Mutating a nanobody against Prophage PssSM-02

A lone lysine stands out on the patch of Prophage PssSM-02, from Pseudomonas, that this nanobody is modelled to cover. It is the only charged residue in a mostly helical, largely nonpolar site. All structures and binding effects described here are computed predictions, not experimental findings.

The target sequence is: MDDLIQGLDGPRTAQQELFYDLEDAAAVIGWSVVELTAMAASGRTPDEAVTLMKICALLAAQQEKIGAYANEAKDKRIVRI

The starting nanobody is: QVQLVEYGGGSVQAGGYLRLSCVASGSISSLVVSGWYRQAPGKERELVASIVNKNITVYADSVKGRFTISRDNAKNTVYLQMNSLKPEDTAVYYCAADSDVFSPSVYWGQGTQVTVSS

Predicted structure:
């Protein structure tokens, strides 16, 4: 009845699936920050550059939060109804 | 209300260096987004460098490898180390910062002149 956690071939638990999904989301956010900072570097007005960097700040804050949730999922501290 | 004051501008020979400081004061708990912009005579103000957190930086292509932005959050101060200065770096340098990502307000300093002679 319980999933086997020890094997590479075993099915993923809900918490393992959540962990990997959160890690994937954090990676997308990280890549977005890289691309947005590159856009701010040239061909932008000062207002556009500031706006892009503010968006990067918001994304970085969400990435940090998602990383904390991923750790909770890895530690099996998140439960679905 | 936030006030930004730039320090460290001046005149220098090509190949020289300068370090600019931007000190934030007023009703601010921390800087969220900080940056340096410059305006040469007859040109529009352009991004030089910007920093979010300690690790997220961006530089204009024209200054990459020569300029370094950093931040000391304890002093509410943003620095721009300017090495290998060229005459085309001559401009008024402005500090900009935002203390609240969700506010539309951006605060600007009065500017400091940097002059690089050949």

Residues are numbered sequentially along each chain, not by an antibody scheme, and every mutation is in the binder. At the start, its CDR1 and CDR2 loops meet target Met53, CDR3 gathers around target Lys54 and Leu58, and framework side chains cover target Pro46, Ala49 and Val50. Each round mutates the best design so far.

The interface after p.Tyr59Phe, the first round, is predicted to be about as stable as before. This CDR2 residue only grazes target Ala41 with or without its hydroxyl, which suggests that the group contributes little. The starting design stays.

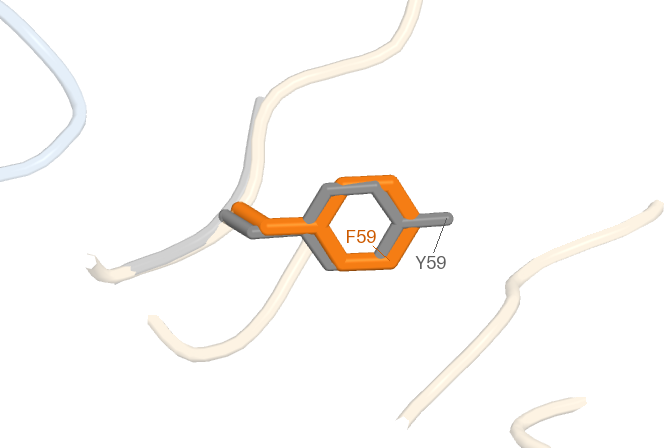
Close-up of p.Tyr59Phe, with the old side chain gray and the new one orange; target residues, blue in these views, are too distant to appear here. Dashes in these pictures mark polar contacts in a single prediction; only those that persist from model to model count as bonds in the text.

Applied to this binder, p.Tyr59Thr is predicted to be beneficial for binding. Threonine also just brushes target Ala41, but binder Val58 now rests against target Ala40, and the backbones of binder Asp61 and target Ala41 form a hydrogen bond. Since phenylalanine makes no difference, removing the bulky ring may be what lets this stretch settle closer. The mutation is carried forward.

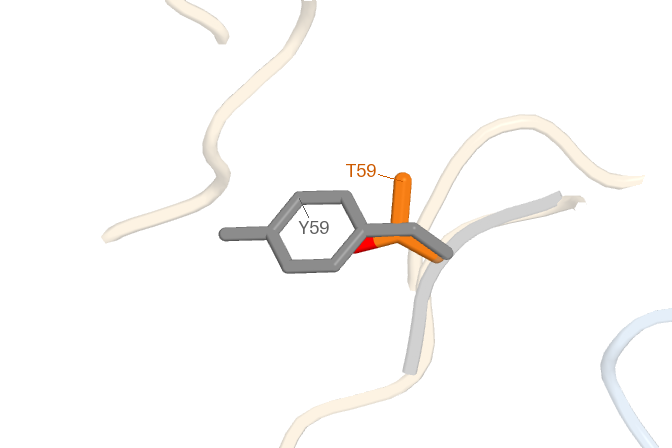
The p.Tyr59Thr mutation, with no target residue near enough to draw.

Next is p.Ile56Phe: a much worse binder in the prediction. Ile56, in CDR2, leans on target Val33, whereas the mutant cannot be placed on the target with confidence. A rigid ring may be too large for this spot. Isoleucine stays.

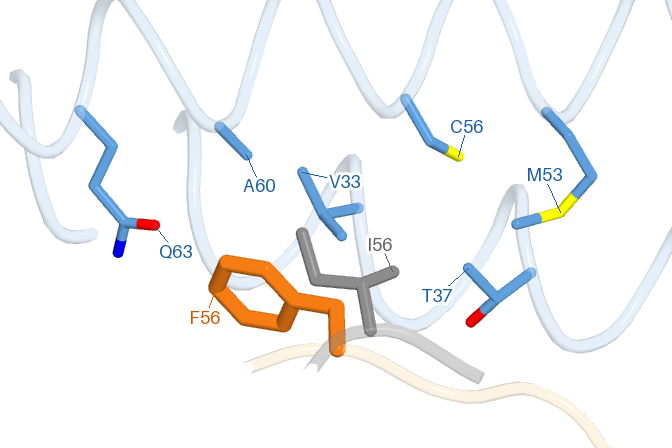
The p.Ile56Phe mutation among target Val33, Thr37, Met53, Cys56, Ala60 and Gln63.

The modelled interface after p.Ile56Lys is plausibly far less stable. Again no reliable arrangement emerges, so the fate of the contact with target Val33 is unknown. Lysine would bring a charge into mostly nonpolar surroundings, and both results suggest a preference for a compact aliphatic side chain. Ile56 is retained.

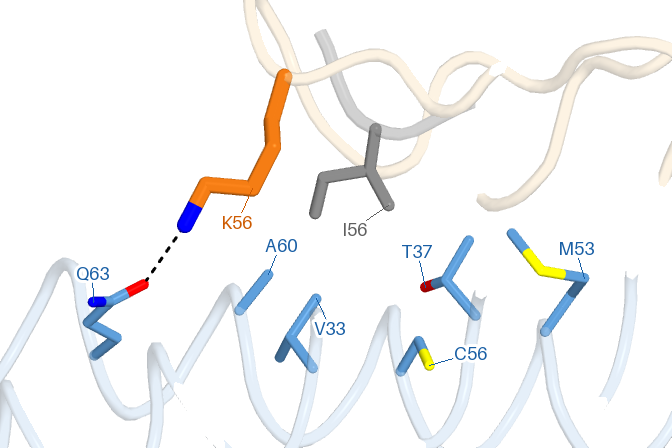
The p.Ile56Lys mutation among target Val33, Thr37, Met53, Cys56, Ala60 and Gln63.

In CDR1, p.Val32Ile is predicted to be neutral for binding. Either side chain only skims target Ala57, so the extra carbon apparently finds little to bury. The mutation is not kept.

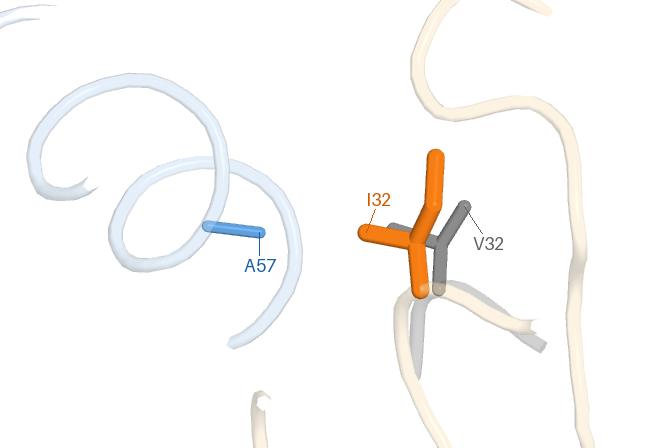
The p.Val32Ile mutation beside target Ala57.

The next round brings p.Asp98His: a worse binder, as computed. Asp98, in CDR3, lies against target Lys54 and forms a salt bridge with it. Histidine still touches that lysine and reaches target Val50, but the salt bridge disappears, as does the contact between binder Trp108 and target Pro46. The charge pair seems worth more than the added packing, and aspartate stays.

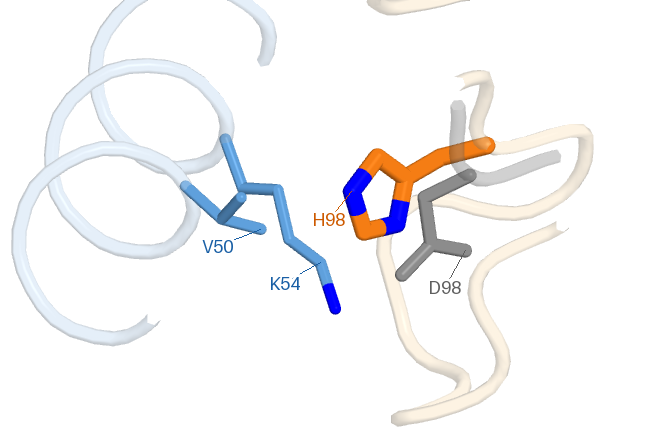
The p.Asp98His mutation with target Val50 and Lys54.

After p.Val58His, the interface is expected to be far less stable. Val58, in CDR2, nestles among target Thr37, Ala40, Ala41 and Met53, while the mutant has no dependable placement. A larger, polar ring probably fits poorly among these methyl groups and the methionine. Valine remains.

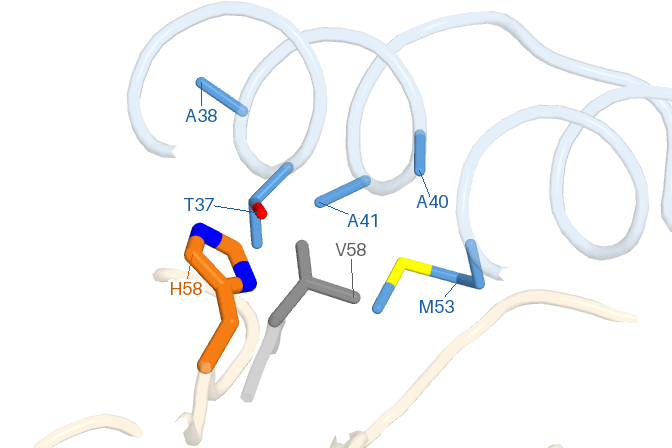
The p.Val58His mutation with target Thr37, Ala38, Ala40, Ala41 and Met53.

Applied to CDR3, p.Ser103Thr is predicted to be neutral for binding. Both residues hydrogen-bond to target Lys54 through their backbone, which a similar side chain can leave undisturbed. The best design so far keeps serine.

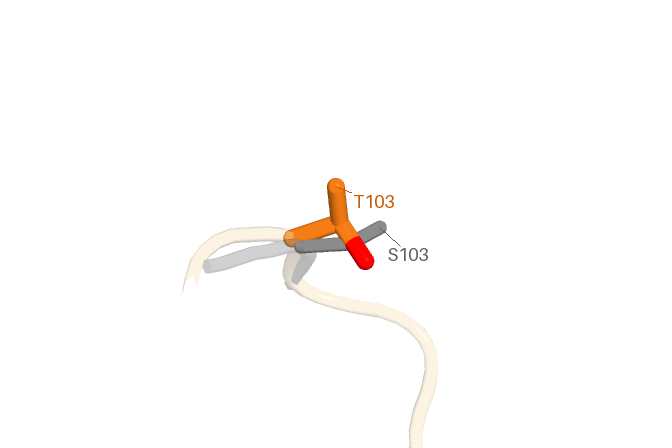
The p.Ser103Thr mutation, with no target residue near enough to draw.

Then comes p.Asn53Asp: essentially no change in predicted binding. Asn53, in CDR2, has only a glancing contact with target Ala60, and aspartate makes no consistent contact. There appears to be little to lose and no partner for the new charge. Asparagine stays.

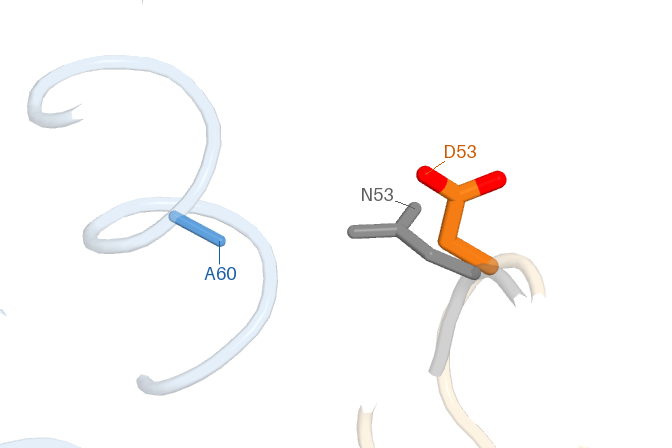
The p.Asn53Asp mutation beside target Ala60.

The modelled interface after p.Phe102Tyr is plausibly as stable as before. Either ring at this CDR3 position lies against target Leu58, suggesting that the shared aromatic surface does the work and the hydroxyl adds little. Phenylalanine is retained.

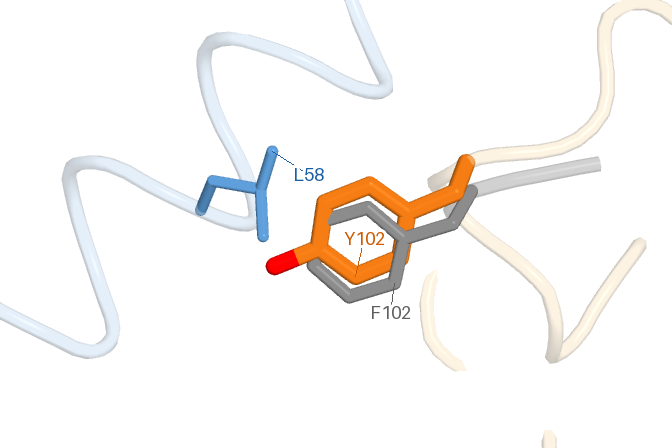
The p.Phe102Tyr mutation beside target Leu58.

In CDR2, p.Thr57Leu is predicted to benefit binding. Threonine grazes target Thr37, and leucine has no lasting target contact, so the gains appear elsewhere. Binder Leu47 reaches target Met53, binder Val52 meets target Cys56, and binder Asn53 hydrogen-bonds to the backbone of target Ala57. Leucine may act indirectly by changing how the loop sits. It joins Thr59 in the best design so far.

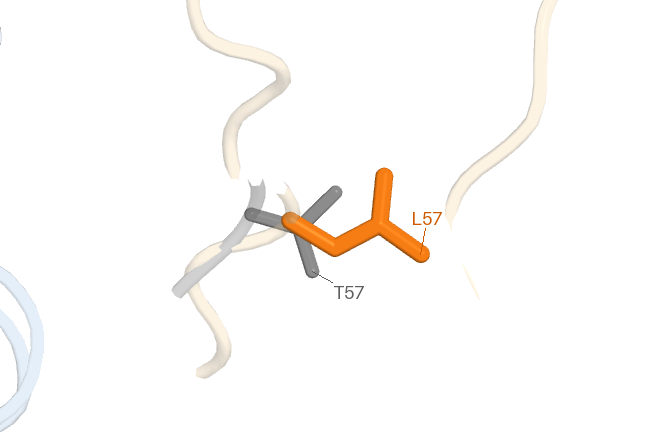
The p.Thr57Leu mutation, with no target residue near enough to draw.

The following round tests p.Val101Pro: a better binder, by prediction. Valine at this CDR3 position touches target Lys54 and Leu58. Proline keeps only the leucine contact, but the backbone of binder Ser105 gains a hydrogen bond to target Lys54. Because its ring restricts the backbone, proline may favor a loop shape that cups the lysine. The mutation is carried forward.

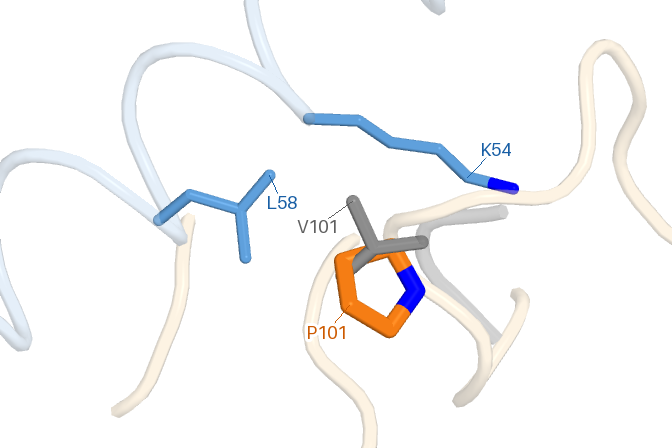
The p.Val101Pro mutation with target Lys54 and Leu58.

With p.Ser105Pro, the computed interface is plausibly far less stable. The backbone hydrogen bond from this CDR3 position to target Lys54 is lost, and proline finds no steady contact in its place. Here the ring may turn the backbone away, since rigidity helps only when it holds a suitable shape. Serine stays.

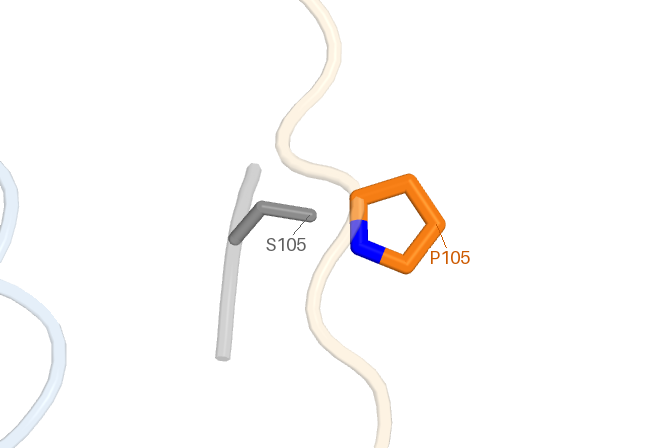
The p.Ser105Pro mutation, with no target residue near enough to draw.

Next door, p.Pro104Val is predicted to be neutral for binding. Proline brushes target Val50, while valine has no consistent target contact. Binder Ser103 gains a hydrogen bond to target Lys54 without any overall benefit, so a new contact need not mean a better design. Proline is kept.

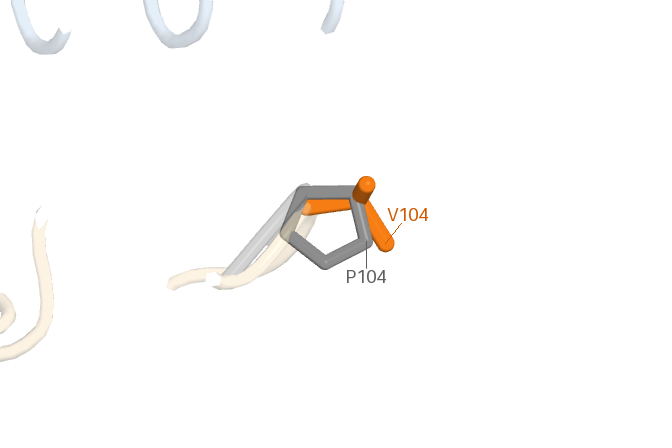
The p.Pro104Val mutation, with no target residue near enough to draw.

Back in CDR2 comes p.Val52Tyr: a far worse predicted binder. Valine fits against target Met53, Cys56 and Ala57, and the mutant yields no trustworthy complex. So close to the target helix, there is probably no room for tyrosine. The mutation is dropped.

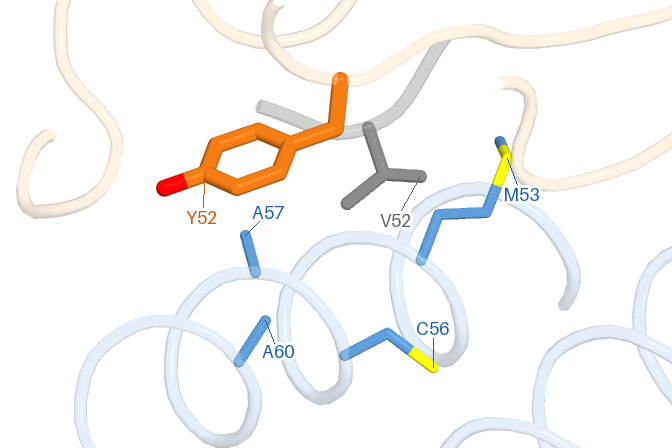
The p.Val52Tyr variant laid onto the earlier design's pose, with target Met53, Cys56, Ala57 and Ala60.

The interface after p.Ser103Asp is predicted to be far less stable. The backbone hydrogen bond to target Lys54 survives, so the contacts do not explain the loss. As threonine is tolerated here, the charge may be at fault, perhaps because CDR3 already carries Asp98 and Asp100. Serine remains.

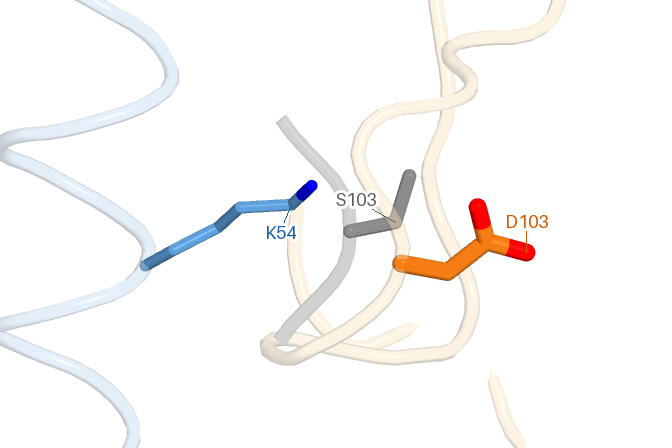
The p.Ser103Asp mutation beside target Lys54.

Applied to this binder, p.Ser50Thr is predicted to be strongly detrimental to binding. Ser50, in CDR2, sits snugly against target Met53, which threonine hardly reaches. Binder Leu47 also loses target Met53, and binder Val58 loses target Ala40. The added methyl group may wedge the surfaces apart. Serine stays.

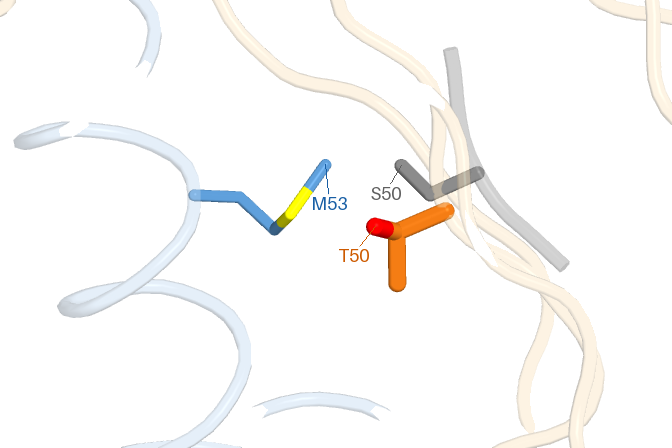
The p.Ser50Thr mutation beside target Met53.

Another round tests p.Val52Gly: a much worse binder in the model. Glycine removes the side chain that meets target Met53, Cys56 and Ala57, and no convincing placement results. It may leave a cavity and loosen the loop. Taken with the tyrosine result, this suggests a position that needs filling without overfilling. Valine is retained.

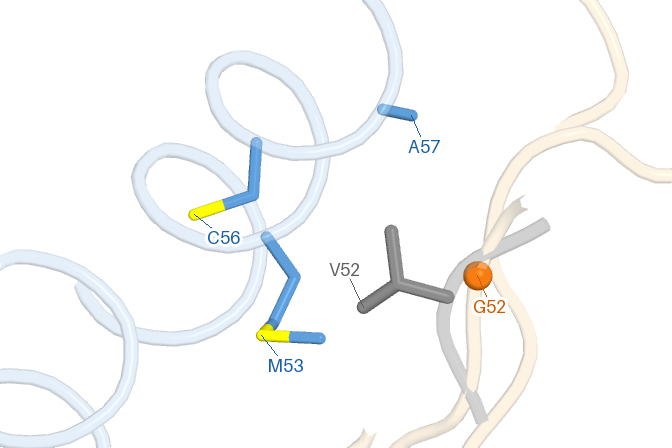
The p.Val52Gly mutation with target Met53, Cys56 and Ala57.

After p.Pro101Gln, the interface is expected to be far less stable. Both residues rest on target Leu58, so that contact cannot account for the difference. Proline outperforms both valine and glutamine here, consistent with a role in shaping CDR3, and it stays.

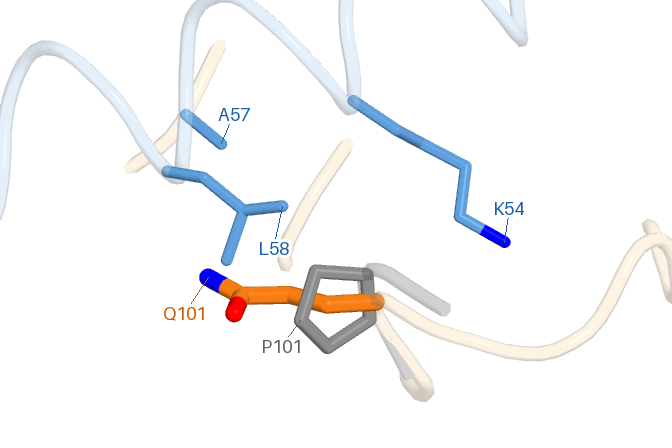
The p.Pro101Gln mutation with target Lys54, Ala57 and Leu58.

The best design overall carries p.Thr57Leu, p.Tyr59Thr and p.Val101Pro. It is predicted to bind far better than the starting nanobody, and its interface is modelled with confidence.

Its sequence is: QVQLVEYGGGSVQAGGYLRLSCVASGSISSLVVSGWYRQAPGKERELVASIVNKNILVTADSVKGRFTISRDNAKNTVYLQMNSLKPEDTAVYYCAADSDPFSPSVYWGQGTQVTVSS

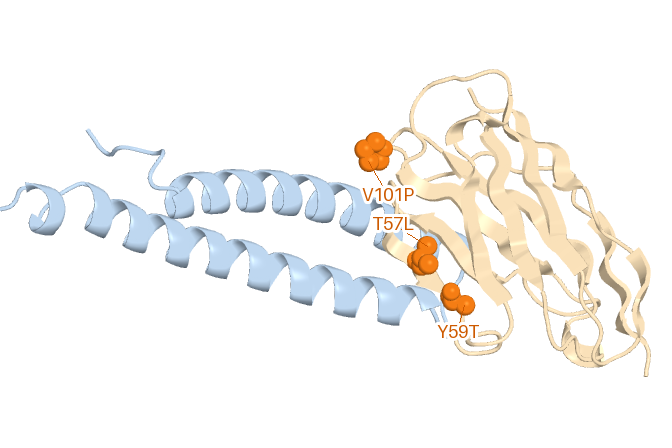
The whole final complex, with the target pale blue, the binder pale orange and the side chains that differ from the start as orange spheres.

Around target Met53, the predictions favor a close fit of small or aliphatic binder side chains: serine at 50 and valine at 52 and 58, supported by Val33 and Leu47. Isoleucine is preferred at binder position 56, although it is not among the final contacts. Leucine at 57 and threonine at 59 seem to help by positioning their neighbors, including binder Asn53 and Asp61, which hydrogen-bond to the target backbone. Binder Tyr37, Arg45 and Trp108 cover target Pro46, and binder Val106 covers target Val50, though these positions are untested.

Around target Lys54, the predictions favor a salt bridge from binder Asp98 and backbone hydrogen bonds from binder Asp100, Ser103 and Ser105. Proline at 101 and an aromatic ring at 102 complete that side against target Leu58. The changes they disfavor in the binder are extra bulk at 50, 52, 56 or 58, a missing side chain at 52, lysine at 56, histidine in place of the acid at 98, glutamine at 101, aspartate at 103 and proline at 105.